# Mutating a minibinder against MoaE

The target is molybdenum cofactor biosynthesis protein MoaE, from Nitrososphaerota.

Target sequence: MNPKLGYLTSEVIHLSKLIADPQNSAIGGTVIFLGTVRELNSENLKLSQLYYEAYETMAEEIFCDIEAETRRKWNIERLTAIHRIGSVNVGEVSVVIIVSSAHRKEAFDSCKYIIDNVKTRVPIWKMEISEAGKKWLGGTLILPTEK

Starting binder: DDDEELEMFLATAKILIKIGEEFNLTQNQFIKLFNLIQDYPDIMIYILEELGIDWRIVEELTKEELKKILDALKEALKKRGVDFDSDQ

Folding the sequences together gives this model.
Amino acid sequence: MNPKLGYLTSEVIHLSKLIADPQNSAIGGTVIFLGTVRELNSENLKLSQLYYEAYETMAEEIFCDIEAETRRKWNIERLTAIHRIGSVNVGEVSVVIIVSSAHRKEAFDSCKYIIDNVKTRVPIWKMEISEAGKKWLGGTLILPTEK
Amino acid sequence: DDDEELEMFLATAKILIKIGEEFNLTQNQFIKLFNLIQDYPDIMIYILEELGIDWRIVEELTKEELKKILDALKEALKKRGVDFDSDQ
């Protein structure tokens, strides 16, 4: 698999190159979602890196399905979805989603659809790496307001 | 040992991938196993210990051993109300 043609990459994501792509006069709105690696996780542990492992062949298939679903639901002029695998340093982008459409509502709605479905359907494991040690963040997030 | 936690993580991921490939699991079947491990991170290690399987030699796991692990994972799903073989 050529990383340039797929949804997964081990390379640093360079946002400036991605946003320079569209030269389509039909675009009236673009929404960009960036998942970035935060210094503190949800448990207030200080991180240095995240490590992502993926079932790559299945992940690529599911990304394709999500894109096809999105294009069936909305008129999309541009759709870019890229997720990092391997080590990602604090401050780096781990996932980027770019959606362009004639009007802003479709761009917002479709971008949310894509990221929500990536988070729930794509088999990508995440391990947190801190100065104190390595911790696999494979468990369910427990929200204080949930029963 | 810090490196041991990473090795257990990678072994767990590799075992699940091997099961998905060996038994031609559907996306729906695989995501059920993926979500189980997400919700209960220690469950793979527990299953391996109960089966007497050394996670350090994951590359040497036989189809029979992978089947035993899959069956144990299916049982864990069933106890939590998830039917592995359904299309839902």
């Amino acid at each position: 698999m050529n990383p340039k043609l797929g949804y997964l990459t081990s390379e640093v994501i360079h946002l400036s190159k991605l946003i320079a792509d569209p030269q389509n006069s039909a675009i009236g709105g673009t929404v960009i979602f960036l998942g970035t690696v935060r210094e503190l996780n949800s448990e207030n542990l200080k991180l240095s890196q995240l490590y992502y492992e993926a079932y790559e062949t299945m992940a690529e298939e599911i990304f394709c399905d999500i894109e096809a679903e999105t294009r069936r639901k909305w008129n999309i002029e541009r759709l870019t979805a890229i997720h990092r695998i391997g080590s990602v340093n604090v401050g780096e982008v781990s996932v980027v989603i770019i959606v362009s459409s004639a009007h802003r509502k479709e761009a917002f709605d479709s971008c949310k659809y894509i990221i929500d479905n990536v988070k729930t359907r794509v088999p990508i494991w995440k391990m947190e790496i801190s100065e104190a040690g390595k911790k696999w963040l494979g468990g369910t997030l427990i929200l204080p307001t949930e029963k | 040992d810090d490196d041991e936690e990473l090795e257990m993580f990678l072994a767990t991921a590799k075992i699940l991938i091997k099961i998905g490939e060996e038994f031609n699991l559907t996306q729906n079947q695989f995501i059920k196993l993926f979500n189980l491990i997400q919700d209960y991170p220690d469950i793979m290690i527990y299953i391996l210990e109960e089966l007497g399987i050394d996670w350090r030699i994951v590359e040497e796991l036989t189809k029979e051993e992978l089947k035993k692990i899959l069956d144990a994972l299916k049982e864990a799903l069933k106890k939590r109300g998830v039917d592995f073989d359904s299309d839902q």

All structures and changes in binding described here are predicted, not measured.

## Trial 1: A13D, D39E

Put simply, A13D with D39E is predicted to make the binder stick much less tightly. In the parent, here the starting design, A13 rests against target W125, while D39 only grazes target G138 and T140. Pressing a charge against tryptophan may be costly, but the mutant has no reliable pose to confirm this.

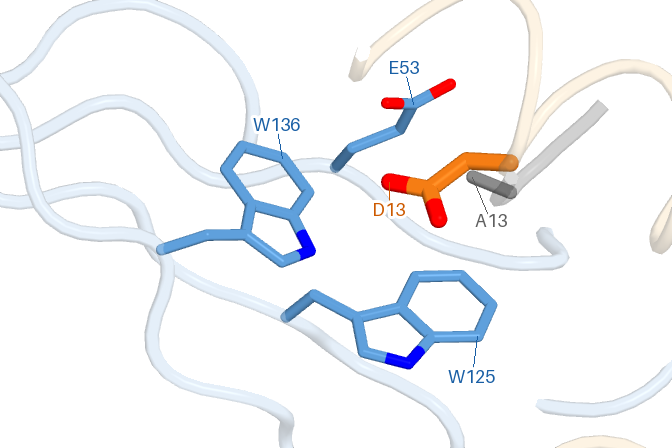
A13D near target E53, W125 and W136, with the old side chain gray, the new one orange and target residues blue. Each close-up shows one of several predicted models, with close polar atoms joined by dashes; only those that persist from model to model count as bonds in the text.

## Trial 2: L6S, E21A, F34L

With L6S, E21A and F34L, predicted binding is greatly diminished. The parent's L6 lies against target M127 and K134, E21 against target Y55, and F34 along target P123, I124 and W125. Every replacement is smaller, so lost packing is plausible, although the mutant's placement is uncertain.

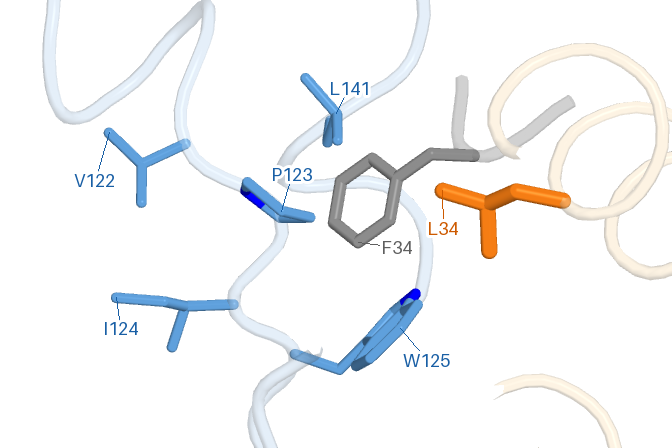
F34L near target P123, I124 and W125.

## Trial 3: E21V, T26I

The pair E21V and T26I strongly destabilizes the modelled complex. Binder E21 leans on target Y55, and loop residue T26 skims target M58. Branched valine may not match glutamate's reach, but without a dependable pose the contacts cannot explain the result.

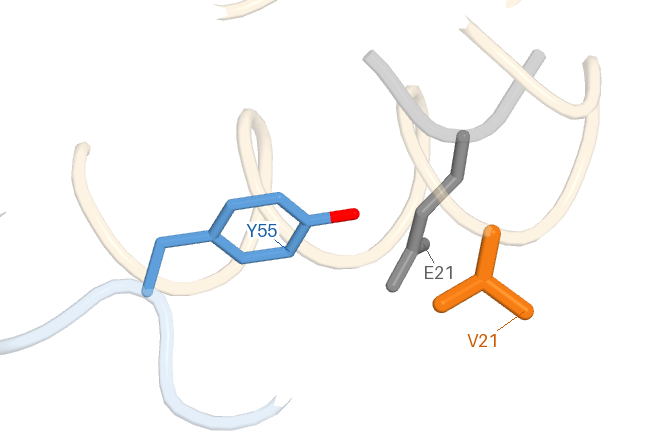
E21V beside target Y55.

## Trial 4: F9L, F34Y, P41Y

The way I read the prediction, F9L, F34Y and P41Y are a loss for binding. The parent's F9 nestles among target Y51, E53, W125, K126, M127 and W136, a site leucine may underfill. Tyrosine adds a hydroxyl at binder position 34 and bulk where P41 meets target W136 and G139. The new arrangement is unresolved.

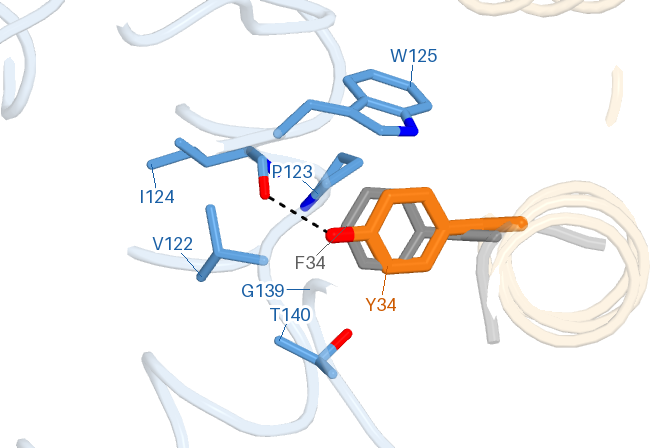
F34Y near target P123, I124 and W125.

## Trial 5: L6N, F9L

Together, L6N and F9L are expected to loosen the binder's grip greatly. The parent's L6 and F9 share a face of helix 1, both touching target M127. Making one polar and shrinking the other probably weakens this hydrophobic patch, though no trustworthy pose emerges.

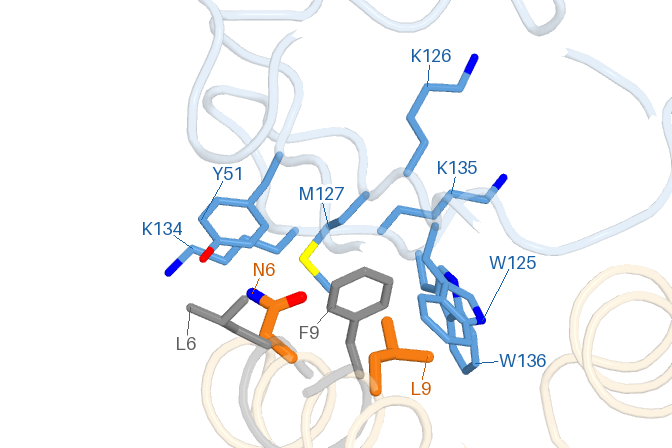
F9L and L6N, laid onto the parent's pose, near target Y51, W125, M127 and K134.

## Trial 6: F30M, Q38Y

For mutant F30M, Q38Y, computed binding is sharply reduced. In helix 2, the parent's F30 contacts target Y55, M58, P123 and W125. Its Q38 sits against target G138 and forms a backbone-to-backbone hydrogen bond with target G139. Tyrosine might crowd that loop, but the mutant cannot be placed with confidence.

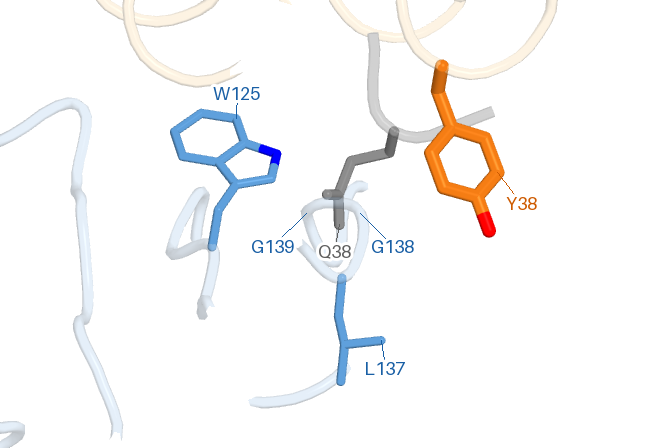
Q38Y near target W125, G138 and G139.

## Trial 7: E21A, F30L, F34H

The predicted outcome of E21A, F30L and F34H is a far less stable complex. The parent's E21 and F30 both meet target Y55, while F30 and F34 share target P123 and W125. Altering these overlapping contacts together may be too disruptive; the pose is too doubtful to tell.

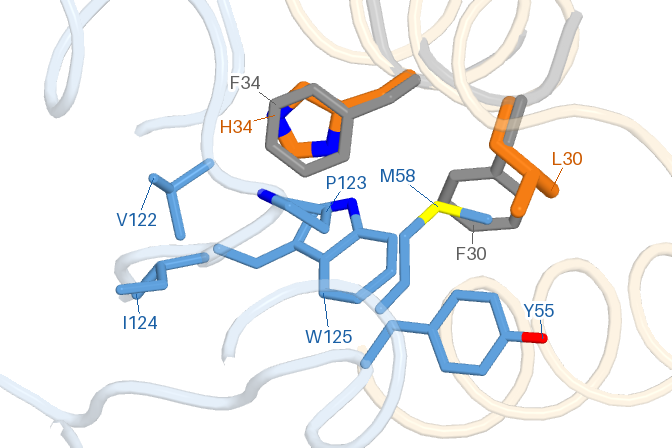
F34H and F30L, laid onto the parent's pose, near target Y55, M58, P123 and W125.

## Trial 8: I31E, F34I, P41M

I read I31E, F34I and P41M as a large predicted loss for binding. Binder I31 packs against target R121, so glutamate could in principle form a salt bridge there. However, the ring at binder position 34 and the rigid proline beside target W136 also go, and no credible pose shows whether a bridge forms.

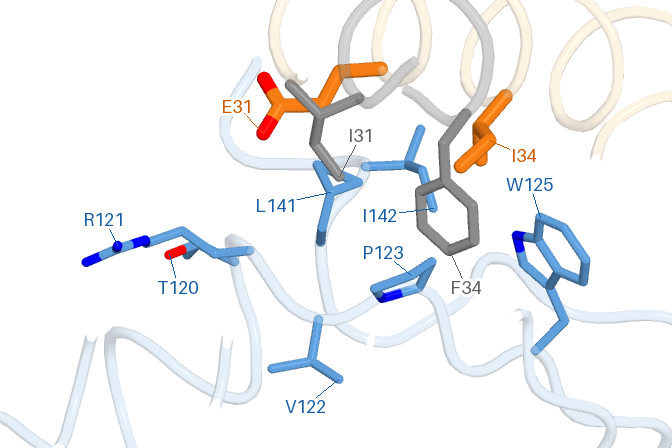
F34I and I31E near target R121, P123 and W125.

## Trial 9: F34K, D42E

In short, F34K with D42E is predicted to make the binder stick more tightly. Binder K34 keeps phenylalanine's contacts with target P123, I124 and W125 and adds a hydrogen bond to the I124 backbone. Lysine seems suited here because its carbon chain can pack while its amine reaches a carbonyl.

Binder E42 brushes target I142, whereas D42 had no lasting contact. The pose also shifts, and binder Q38 gains a hydrogen bond to the backbone of target K126. The two mutations share the credit, and this design becomes the parent.

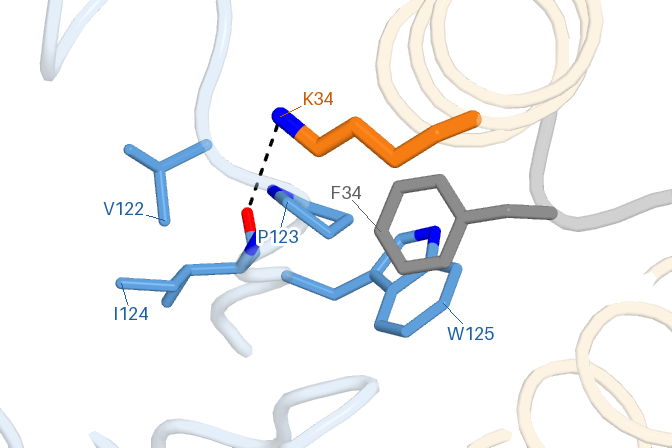
F34K near target P123, I124 and W125.

## Trial 10: D2S, F30V, I37V

With D2S, F30V and I37V, predicted binding is greatly enhanced. Binder S2 retains contact with target G133 and K134. Binder V30 keeps target Y55, M58 and P123 but leaves W125, which binder V37 now grazes along with W136.

Elsewhere, binder E5 meets target K134, A13 meets target E53, and E21 gains a backbone hydrogen bond to target Y55, while K34 stops packing against target I124. Smaller side chains may let the helices settle better, though methionine and leucine at position 30 accompanied losses in other combinations. All three mutations carry forward.

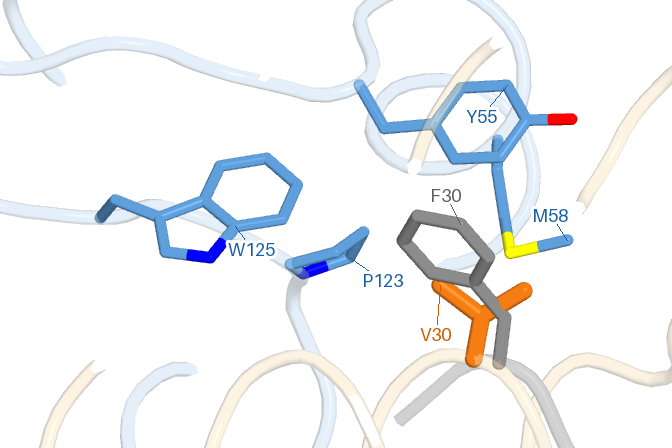
F30V near target Y55, M58, P123 and W125.

## Trial 11: D3Q, L25F

D3Q with L25F strongly destabilizes the predicted complex. Binder D3's salt bridge with target K134 becomes a hydrogen bond from neutral Q3, probably a weaker attraction. Binder F25, like leucine, hardly reaches target M58. Hydrogen bonds from binder E21 to target Y55 and K34 to target I124 disappear, and a new backbone bond between binder D39 and target G139 apparently cannot compensate.

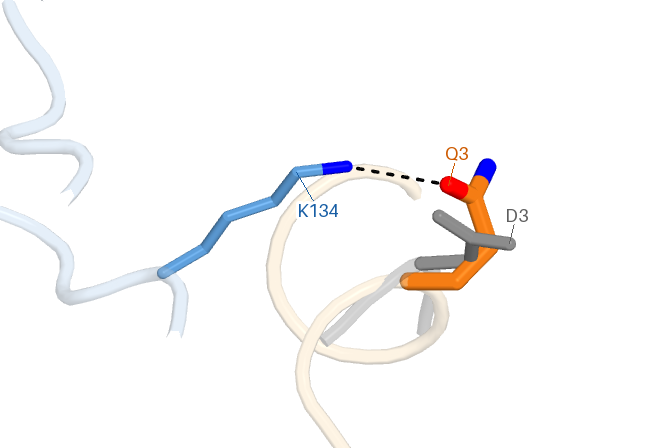
D3Q beside target K134.

## Trial 12: L6I, E21G

As I see it, L6I with E21G is a major loss for modelled binding. Binder I6 keeps target M127 but loses leucine's contact with Y51. Binder G21 loses the backbone hydrogen bond to target Y55 and nearly all its packing there. Binder S2, E5 and L10 also shed contacts, suggesting that helix 1 sits less snugly, perhaps helped along by glycine's flexibility.

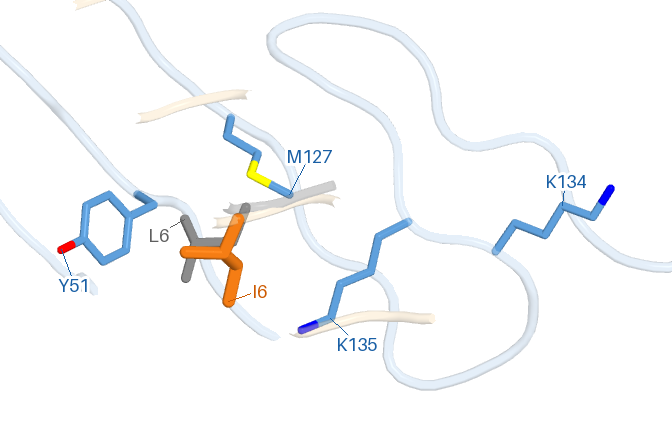
L6I near target Y51, M127 and K134.

## Trial 13: E5R, D39S, E49K

The combination E5R, D39S and E49K is expected to make the binder hold much less tightly. Binder E5 lies against target K134 and K135 and hydrogen-bonds to the W136 backbone; R5 merely packs against W136. Binder D3 also loses its salt bridge with target K134. Positions 39 and 49 make no persistent target contact before or after, so repulsion between arginine and the target's lysines is a plausible cause, though untested alone.

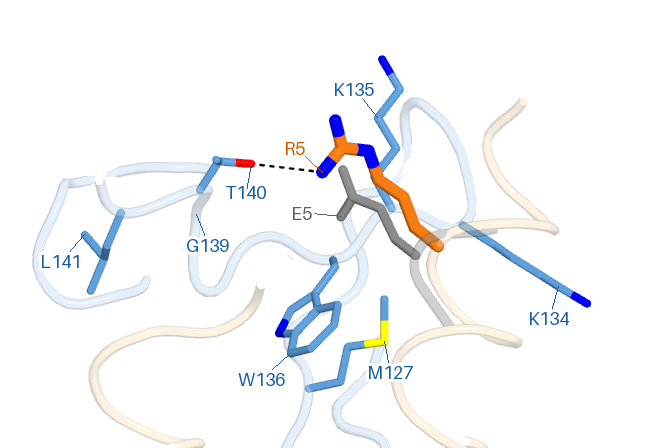
E5R near target K134, K135 and W136.

## Trial 14: L16F, K34M, Q38I

For mutant L16F, K34M, Q38I, predicted binding is much diminished. Binder F16 still meets target W125, and M34 still meets target P123 and W125. However, M34 loses the hydrogen bond to the backbone of target I124. Binder I38 touches target G138 but loses the bond to the K126 backbone. Hydrophobic packing seems a poor substitute for these polar anchors.

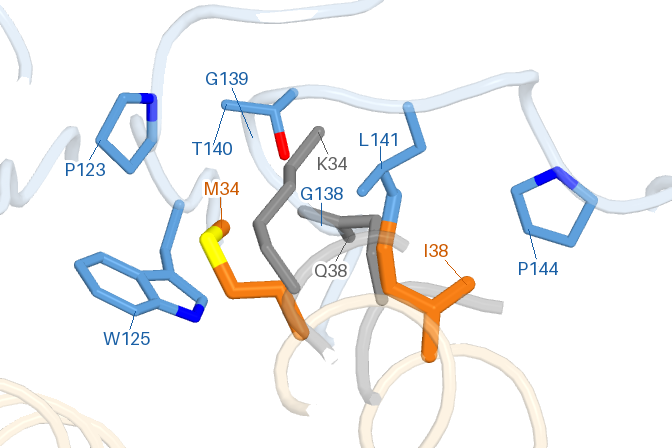
K34M and Q38I near target P123, W125 and G138.

## Trial 15: A13V, I45L

The computed outcome of A13V with I45L is a more stable complex. Binder V13 keeps alanine's partners, target E53 and W125, and may fill the space more fully without the charge aspartate brought in trial 1. Binder L45 lightly touches target L137, where I45 had no regular contact. Binder Q38 gains packing against target W125 and W136, while L10 loses target Y51. Both mutations enter the parent.

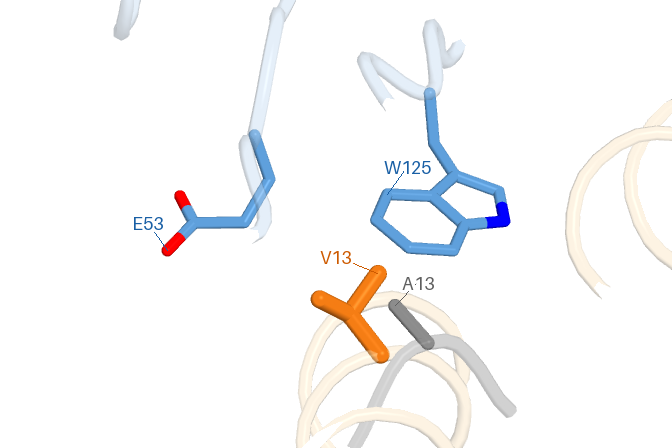
A13V beside target E53 and W125.

## Trial 16: T12V, K34L, L45W

To my eye, T12V, K34L and L45W are a heavy predicted loss for binding. The parent's T12 and L45 only skim target W136 and L137, respectively. Leucine cannot supply K34's side-chain hydrogen bond to target I124, and tryptophan may be too bulky at position 45. With no convincing pose, both explanations remain tentative.

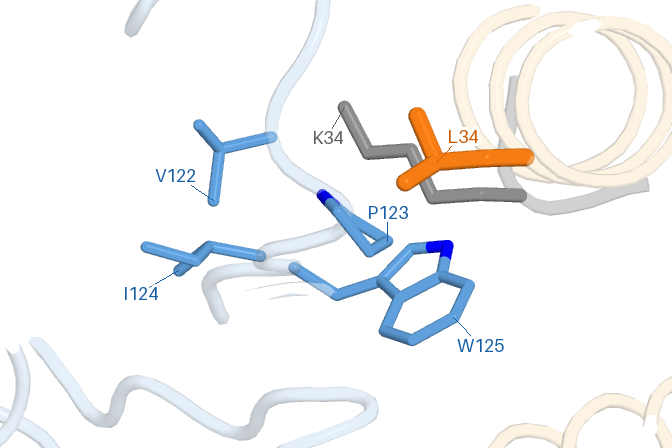
K34L near target P123, I124 and W125.

## The best design

The design from trial 15 is best overall, carrying D2S, A13V, F30V, F34K, I37V, D42E and I45L. It has a confidently modelled interface and is predicted to bind far better than the start.

Final binder: DSDEELEMFLATVKILIKIGEEFNLTQNQVIKLKNLVQDYPEIMLYILEELGIDWRIVEELTKEELKKILDALKEALKKRGVDFDSDQ

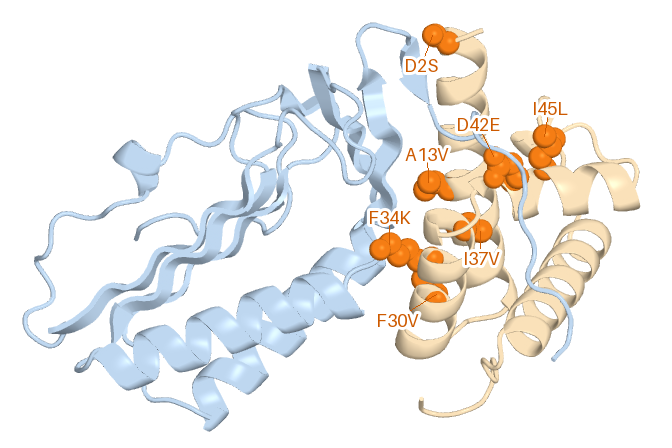
The final complex, with the target pale blue, the binder pale orange and side chains that differ from the start as orange spheres.

## What this target wants

Every trial combines mutations, so these preferences are inferences. The predictions favor hydrophobic cover around target W125, M127 and W136: leucine at binder positions 6 and 16, phenylalanine at 9, and compact valines at 13 and 37. Valine at binder position 30 suits target Y55, M58 and P123, with I31 against target R121 and P41 against target W136.

They also favor specific polar partners: acidic binder D3 and E5 near target K134, the long E21 beside target Y55, and binder K34 and Q38 hydrogen-bonding to the backbones of target I124 and K126.

The changes to avoid, judging by the predictions, are removing or reversing the negative charge near target K134, placing aspartate at binder position 13, shrinking binder F9 or E21, and trading the hydrogen bonds of binder K34 and Q38 for purely hydrophobic contact.